Scientist: An arginine juts from a helix at this site, beside a tyrosine and a phenylalanine. The target is UPF0102 protein AKN88_09370 from Thiopseudomonas alkaliphila, and the binder is a 66-residue minibinder.

Target: MQPPNTRQLGQHYEVLAAQYLQRAGLALLQTNWSCRYGEIDLICGQDNLLIFVEVRFRRHHQWGGALESITALKQQKLTRSAQAFLQQHPHYQHLACRFDAVFISKMPDNSLDFNWIENAFGV

Starting binder: MIKLIAKIEYENDNGIVIGRFEEDGIPADGIIYYDDDEDEYMIALFDDDDPNKAKQFPLEDLEEEE

Modelled complex:
């Protein structure tokens, strides 16, 4: 296998998060959905809930720095992108919406740790 | 010793394989992906006892079947 190009590198961690969420029972509806306001890493569904997911990856040799929160600017971009998604997909407009985050950490023993934060920022 | 038992989904352009694997005879859900830190393809196998954990292996640990 050849290494992926630079544009695809972040998508590999998003696929890890997608598989993690599907194993937890969420339906995967879209990945890397883009519009003029930004990108949404994952869009998932569960019963009456539409879930927009931000994926973050952290290497163990980067530990010691402050854990990055989802900034107000990123939250605004995600909200605008979610609104655009709903405009293009009317059949989802009746669902309640939620914004989650999945943090993937590479541990010192080379294992992966998944931290799923429901309602990562407020509605 | 890691074997791929069944493919569920893959994306050839990115080299991603999602499927059912076997580690020393023990089945596990897993994924082949590119790890920037190791600069190589890796196999992640999800832990049955802790859904928030996965083990990683270099792709060389995968045995070819066929």
């Amino acid at each position: 296998m050849q290494p992926p190009n630079t544009r695809q590198l972040g998508q590999h961690y998003e696929v890890l998060a997608a598989q993690y969420l599907q194993r937890a029972g969420l339906a995967l509806l879209q990945t890397n959905w883009s519009c003029r306001y930004g990108e949404i890493d994952l869009i998932c569904g569960q019963d009456n809930l539409l879930i927009f997911v931000e994926v973050r990856f952290r290497r163990h040799h980067q530990w010691g720095g402050a854990l990055e929160s989802i900034t107000a600017l990123k939250q605004q971009k995600l909200t605008r992108s979610a609104q655009a998604f709903l405009q293009q997909h009317p059949h989802y407009q009746h669902l309640a919406c939620r914004f989650d985050a999945v943090f993937i950490s590479k541990m010192p023993d080379n294992s992966l740790d998944f931290n799923w934060i429901e309602n990562a920022f407020g509605v | 010793m890691i074997k791929l038992i069944a493919k569920i989904e893959y994306e050839n352009d990115n080299g991603i394989v999602i499927g059912r694997f076997e580690e020393d005879g023990i089945p596990a859900d897993g994924i082949i992906y590119y790890d920037d830190d190791e600069d190589e393809y890796m196999i992640a196998l999800f832990d049955d006892d802790d859904p928030n954990k996965a083990k990683q292996f270099p792709l060389e640990d995968l045995e070819e079947e066929e």

Colleague: That is the target's Arg23. All structures and effects on binding here are computed estimates, untested by experiment. Changes are always in the binder, and contact partners are the target's unless I say otherwise. Each variant is compared with the working design, the best so far.

Scientist: Would tryptophan in place of Asp29 improve the starting binder?

Colleague: No, the prediction is a large setback. Asp29, on a strand, forms a salt bridge with Arg23. Tryptophan removes that charge and adds bulk, either of which could matter, but the variant has no reliable modelled pose to inspect.

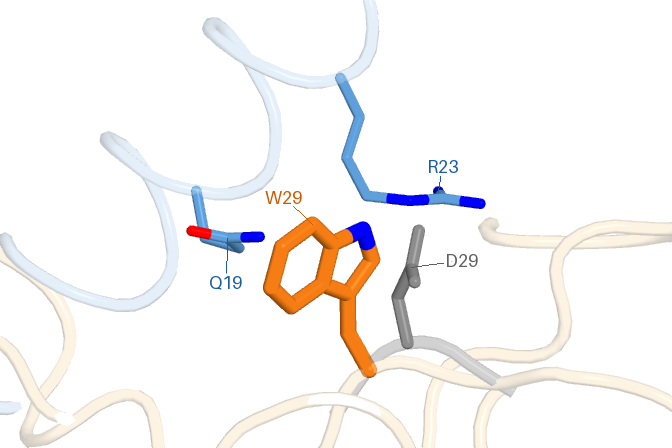
Tryptophan in place of Asp29, overlaid on the earlier pose near Gln19 and Arg23, with the old side chain gray, the new orange and target residues blue. The close-ups each come from a single predicted structure, whose polar contacts are dashed; the text follows the consensus of the predictions, so the two can differ.

Scientist: Does tryptophan in place of Asp36 make binding tighter or looser?

Colleague: Neither, as predicted, so Asp36 stays. This loop residue touches Leu9 and makes a backbone hydrogen bond with Tyr13. Tryptophan keeps only the Leu9 contact, so its large ring apparently finds little extra to hold.

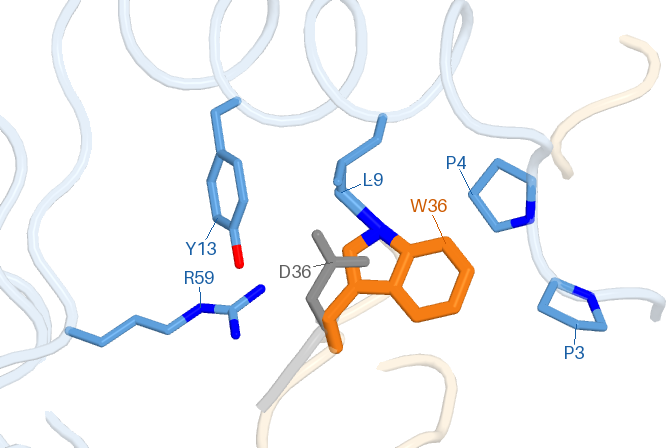
Tryptophan in place of Asp36, with the target's Leu9, Tyr13 and Arg59.

Scientist: How does tyrosine in place of Asp36 affect recognition?

Colleague: Predicted recognition improves, and this becomes the working design. Tyrosine lies against Tyr13 and Arg59 as well as Leu9, probably because its ring fits among them. The binder's Asn14 also gains hydrogen bonds with Gln11 and His12.

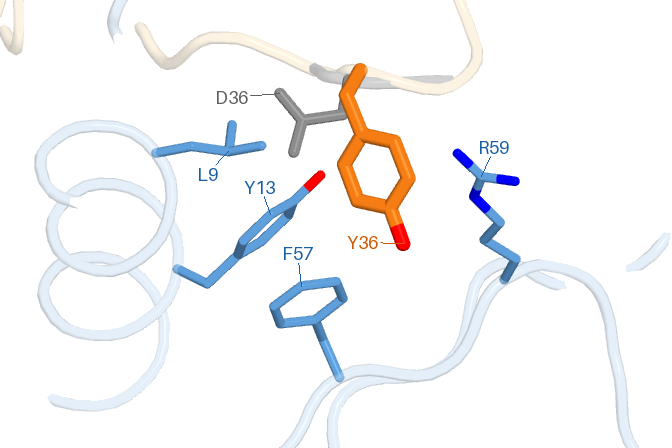
Tyrosine in place of Asp36, with the target's Leu9, Tyr13, Phe57 and Arg59.

Scientist: Would leucine in place of Tyr36 be a step forward?

Colleague: No, a predicted setback. Leucine retains Leu9 but loses Tyr13 and Arg59, and the new hydrogen bonds from the binder's Asn14 disappear. Being hydrophobic seems insufficient here.

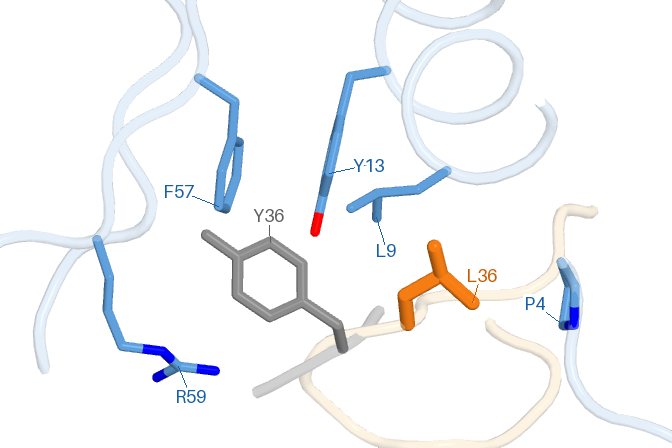
Leucine in place of Tyr36, with the target's Leu9, Tyr13 and Arg59.

Scientist: Is binding tighter or looser with valine in place of Asp13?

Colleague: Much looser, by the prediction. Asp13, in a loop, has a backbone hydrogen bond with Gln8, whereas valine touches Val15. The binder's Asn14 loses its bonds with Gln8, Gln11 and His12, and contacts appear with Leu28 and Thr31, outside the site. That suggests the binder has shifted.

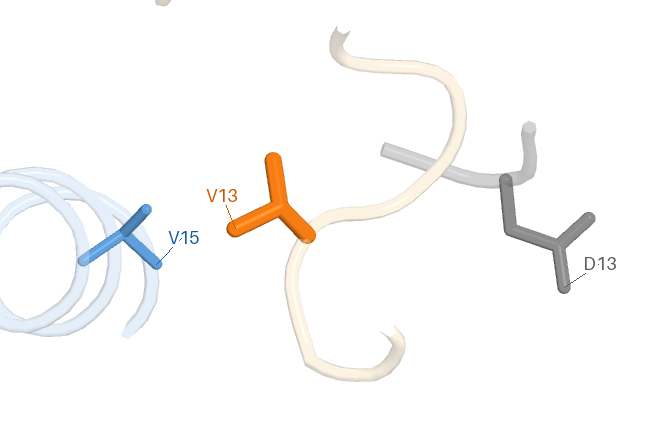
Valine in place of Asp13 near the target's Val15, with the old binder overlaid on the new pose.

Scientist: What does glutamine in place of Tyr41 do to recognition?

Colleague: Recognition suffers in the model. From its strand, Tyr41 rests against Met1 and hydrogen-bonds to the Gln2 backbone. Glutamine only grazes Met1, so the ring seems to help hold the target's N-terminal tail.

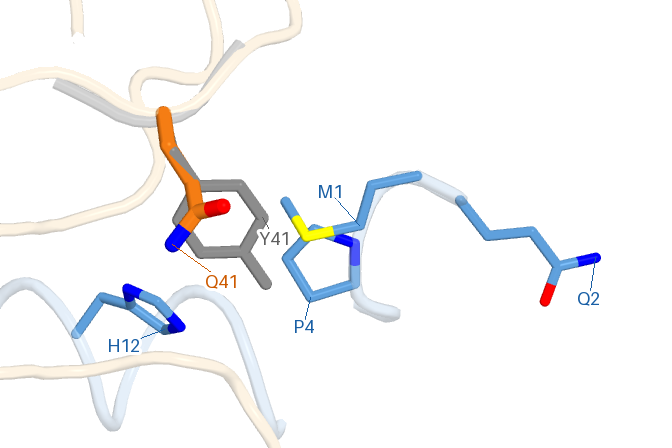
Glutamine in place of Tyr41, with the target's Met1, Gln2, Pro4 and His12.

Scientist: Would glutamate in place of Tyr33 improve the working design?

Colleague: No, it is a large predicted setback. Tyr33 reaches from a strand to cover His12, Tyr13 and Leu16. Burying a charge there would probably be costly, although the variant's pose is too uncertain to show this.

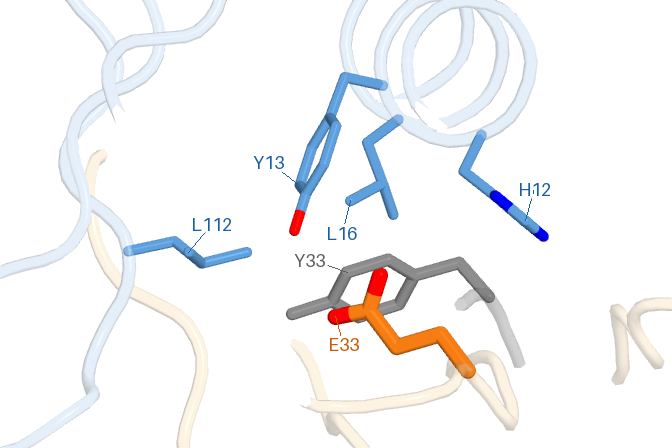
Glutamate in place of Tyr33, with the target's His12, Tyr13, Leu16 and Leu112.

Scientist: Does leucine in place of Gln56 tighten or loosen binding?

Colleague: It is predicted to tighten it, and we carry it forward. Gln56, on a strand, touches Leu112 and hydrogen-bonds to the Asn110 backbone. Leucine nestles against Lys106, Asn110, Ser111 and Leu112, while its own backbone bonds with that of Asn110. A nonpolar side chain plausibly suits Leu112 and the lysine's hydrocarbon stem, with the backbone supplying the polar link.

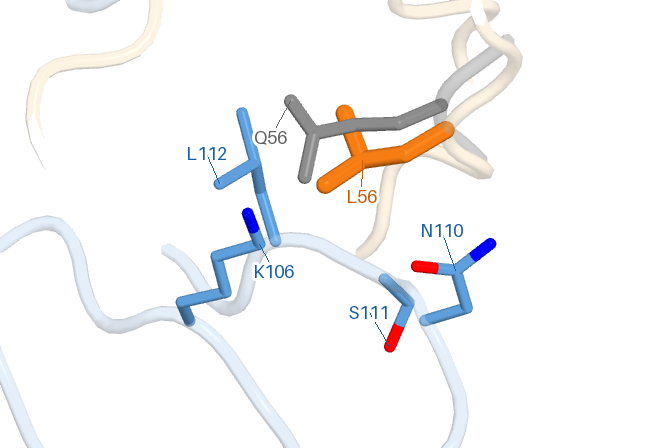
Leucine in place of Gln56, with the target's Lys106, Asn110, Ser111 and Leu112.

Scientist: How is recognition with leucine in place of Phe46?

Colleague: It suffers badly in the prediction. Phe46 projects from a strand among Gln19, Tyr20, Arg23 and Phe114. Leucine loses Tyr20, and the salt bridge from the binder's Asp29 to Arg23 breaks. New contacts nearby fail to compensate, suggesting that this pocket prefers a flat ring.

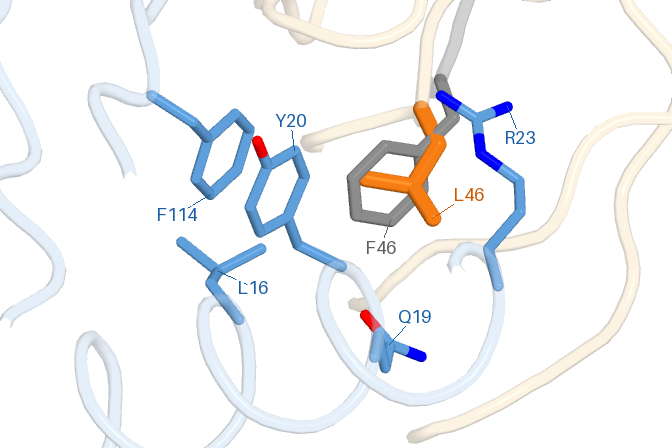
Leucine in place of Phe46, with the target's Gln19, Tyr20, Arg23 and Phe114.

Scientist: Would valine in place of Phe46 be an improvement?

Colleague: No, a predicted setback. Valine reaches only Arg23, and the binder's Asp29 again loses its salt bridge. The contacts don't explain why the penalty is milder than with leucine.

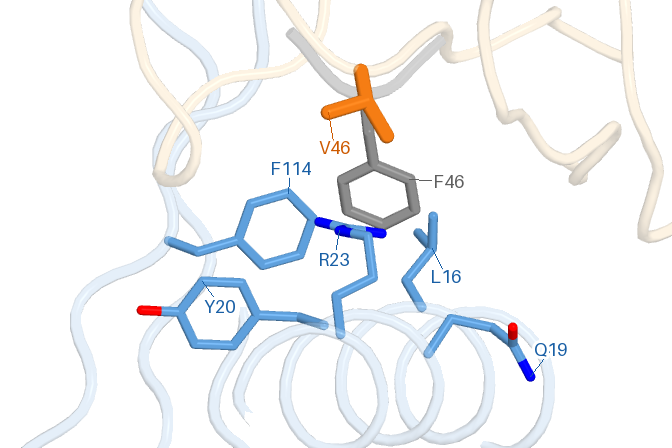
Valine in place of Phe46, with the target's Gln19, Tyr20, Arg23 and Phe114.

Scientist: Tighter or looser with lysine in place of Asn14?

Colleague: Predicted binding is about the same, so Asn14 stays. Asparagine touches Gln8 and hydrogen-bonds to Gln11, whereas lysine simply leans on Gln11. Both keep the backbone bond with His12, which may matter more than this loop's side chain.

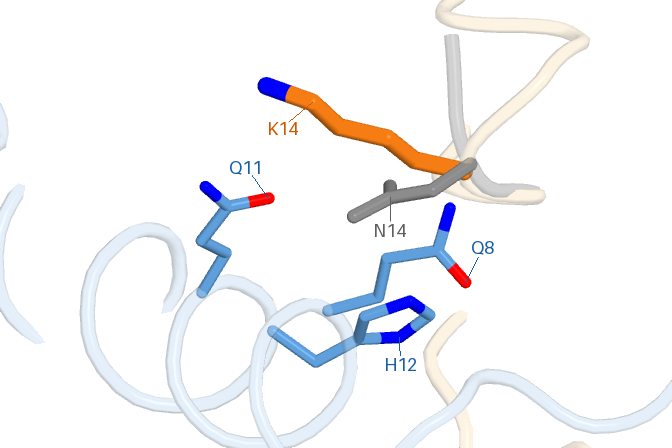
Lysine in place of Asn14, with the target's Gln8, Gln11 and His12.

Scientist: How does arginine in place of Asp35 affect recognition?

Colleague: Modelled recognition suffers. Asp35, on a strand, forms a salt bridge with Lys106, and arginine puts a positive charge beside that lysine instead. Repulsion is the likely cost. The binder's Tyr36 and Asp37 also lose polar links to Arg59.

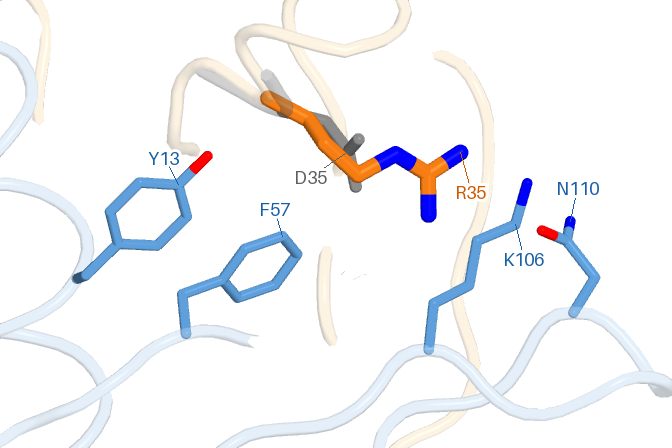
Arginine in place of Asp35, with the target's Tyr13, Phe57, Lys106 and Asn110.

Scientist: Would tyrosine in place of Leu59 improve things?

Colleague: No, it is a lateral change in the prediction, and we keep Leu59. This loop leucine only brushes Met1. Tyrosine makes fuller contact, but the binder's Tyr36 loses a hydrogen bond to Arg59, perhaps offsetting any gain.

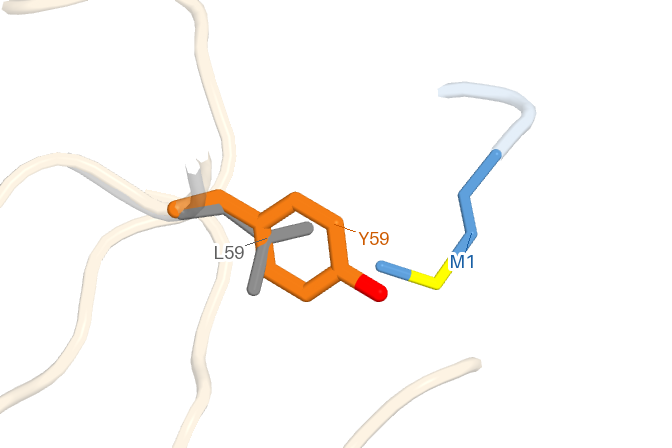
Tyrosine in place of Leu59, with the target's Met1.

Scientist: Does valine in place of Ile31 bind more tightly or more loosely?

Colleague: More tightly, as predicted, making this the working design. Isoleucine on this strand touches Val15, Leu16 and Gln19, and valine gives up Val15. Elsewhere, the binder's Asp29 gains packing with Arg23, and its Tyr41 with His12. The smaller side chain may let the sheet settle against the helix.

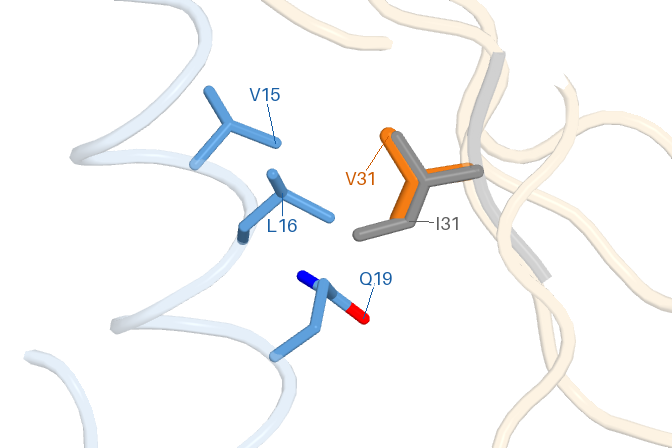
Valine in place of Ile31, with the target's Val15, Leu16 and Gln19.

Scientist: What happens to recognition with glutamate in place of Tyr36?

Colleague: It is predicted to suffer. In this design, Tyr36 lies against Leu9, Tyr13 and Phe57. Glutamate keeps Leu9, hydrogen-bonds to Tyr13 and forms a salt bridge with Arg59. Those polar links apparently cannot replace the ring's packing against Tyr13 and Phe57.

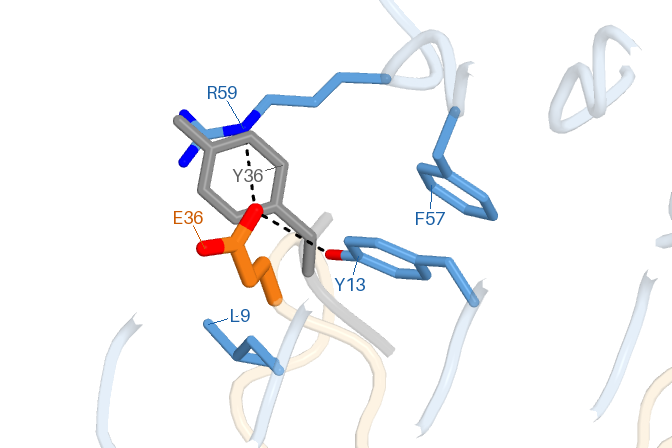
Glutamate in place of Tyr36, with the target's Leu9, Tyr13, Phe57 and Arg59.

Scientist: Would alanine in place of Phe46 improve the working design?

Colleague: No, the model gives a large setback. Alanine touches only Arg23, leaving Gln19, Tyr20 and Phe114 without the ring, and the binder's Asp48 loses its salt bridge to Arg23. A methyl group presumably leaves the pocket mostly empty.

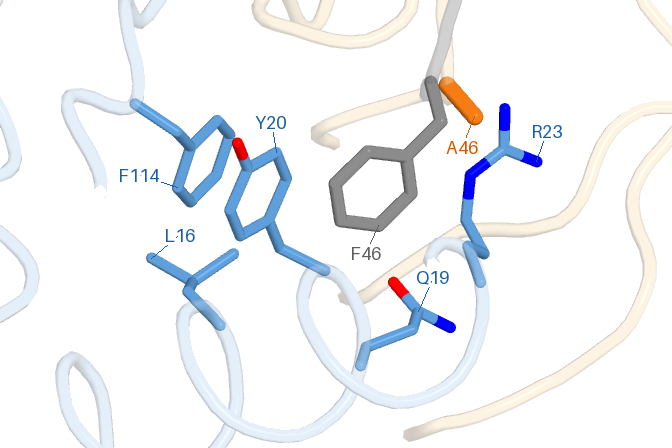
Alanine in place of Phe46, with the target's Gln19, Tyr20, Arg23 and Phe114.

Scientist: Is binding tighter or looser with lysine in place of Glu11?

Colleague: Neither, in the prediction, so Glu11 stays. This loop glutamate has no consistent partner, and lysine just skims Val15. The position is probably too peripheral for a charge reversal to matter.

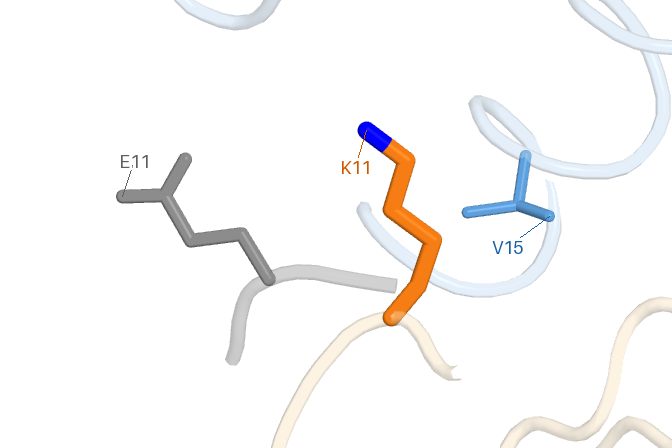
Lysine in place of Glu11, with the target's Val15.

Scientist: How does glutamine in place of Asp48 affect recognition?

Colleague: Predicted recognition is essentially the same, and Asp48 remains. Its salt bridge from a loop to Arg23 goes, and glutamine finds no lasting partner. The bridge seems dispensable, perhaps because the binder's Asp29 also serves that arginine.

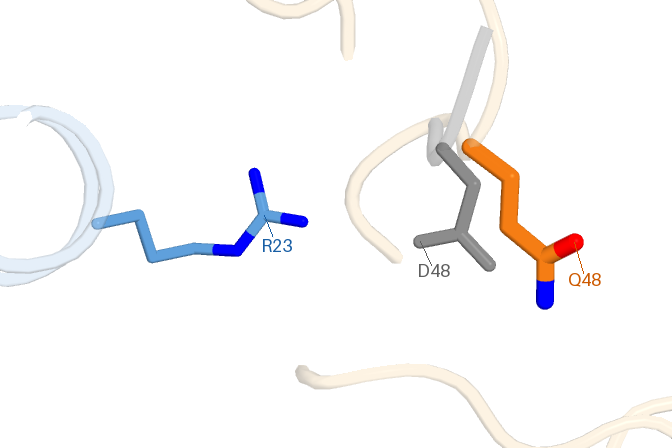
Glutamine in place of Asp48, with the target's Arg23.

Scientist: Which design is best overall?

Colleague: The one with tyrosine in place of Asp36, leucine in place of Gln56 and valine in place of Ile31. It is predicted to bind far better than the start, with a confidently modelled interface.

Final binder: MIKLIAKIEYENDNGIVIGRFEEDGIPADGVIYYDYDEDEYMIALFDDDDPNKAKLFPLEDLEEEE

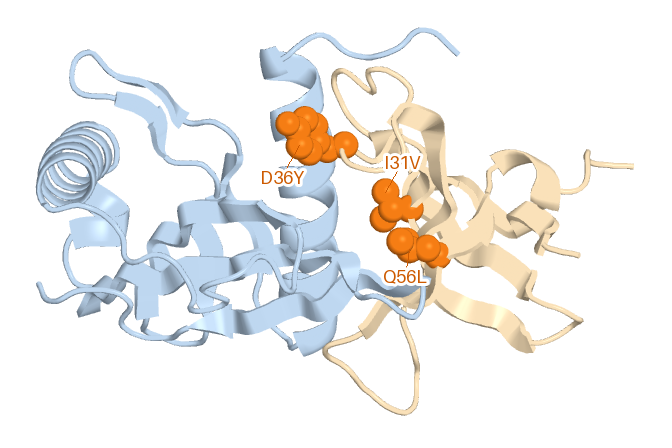
The whole final complex, with the target pale blue, the binder pale orange and the changed side chains as orange spheres.

Scientist: So what does this target want from a binder?

Colleague: The predictions favor well-fitted aromatic rings: Phe46 in the target's pocket by Tyr20 and Phe114, Tyr33 over His12 and Leu16, Tyr36 against Tyr13 and Phe57, and Tyr41 along the N-terminal tail. They also favor a compact valine at binder position 31, and leucine at 56 on a strand whose backbone pairs with the target's. Acidic side chains at binder positions 29 and 35 suit the target's Arg23 and Lys106, while positions 11, 14, 48 and 59 tolerate the changes tried.

They argue against trading those rings for smaller or charged side chains, placing a positive charge beside the target's Lys106, or putting tryptophan at binder position 29 or valine at 13. Fit appears to count for more than size, since tryptophan at binder position 36 brings no predicted gain where tyrosine does.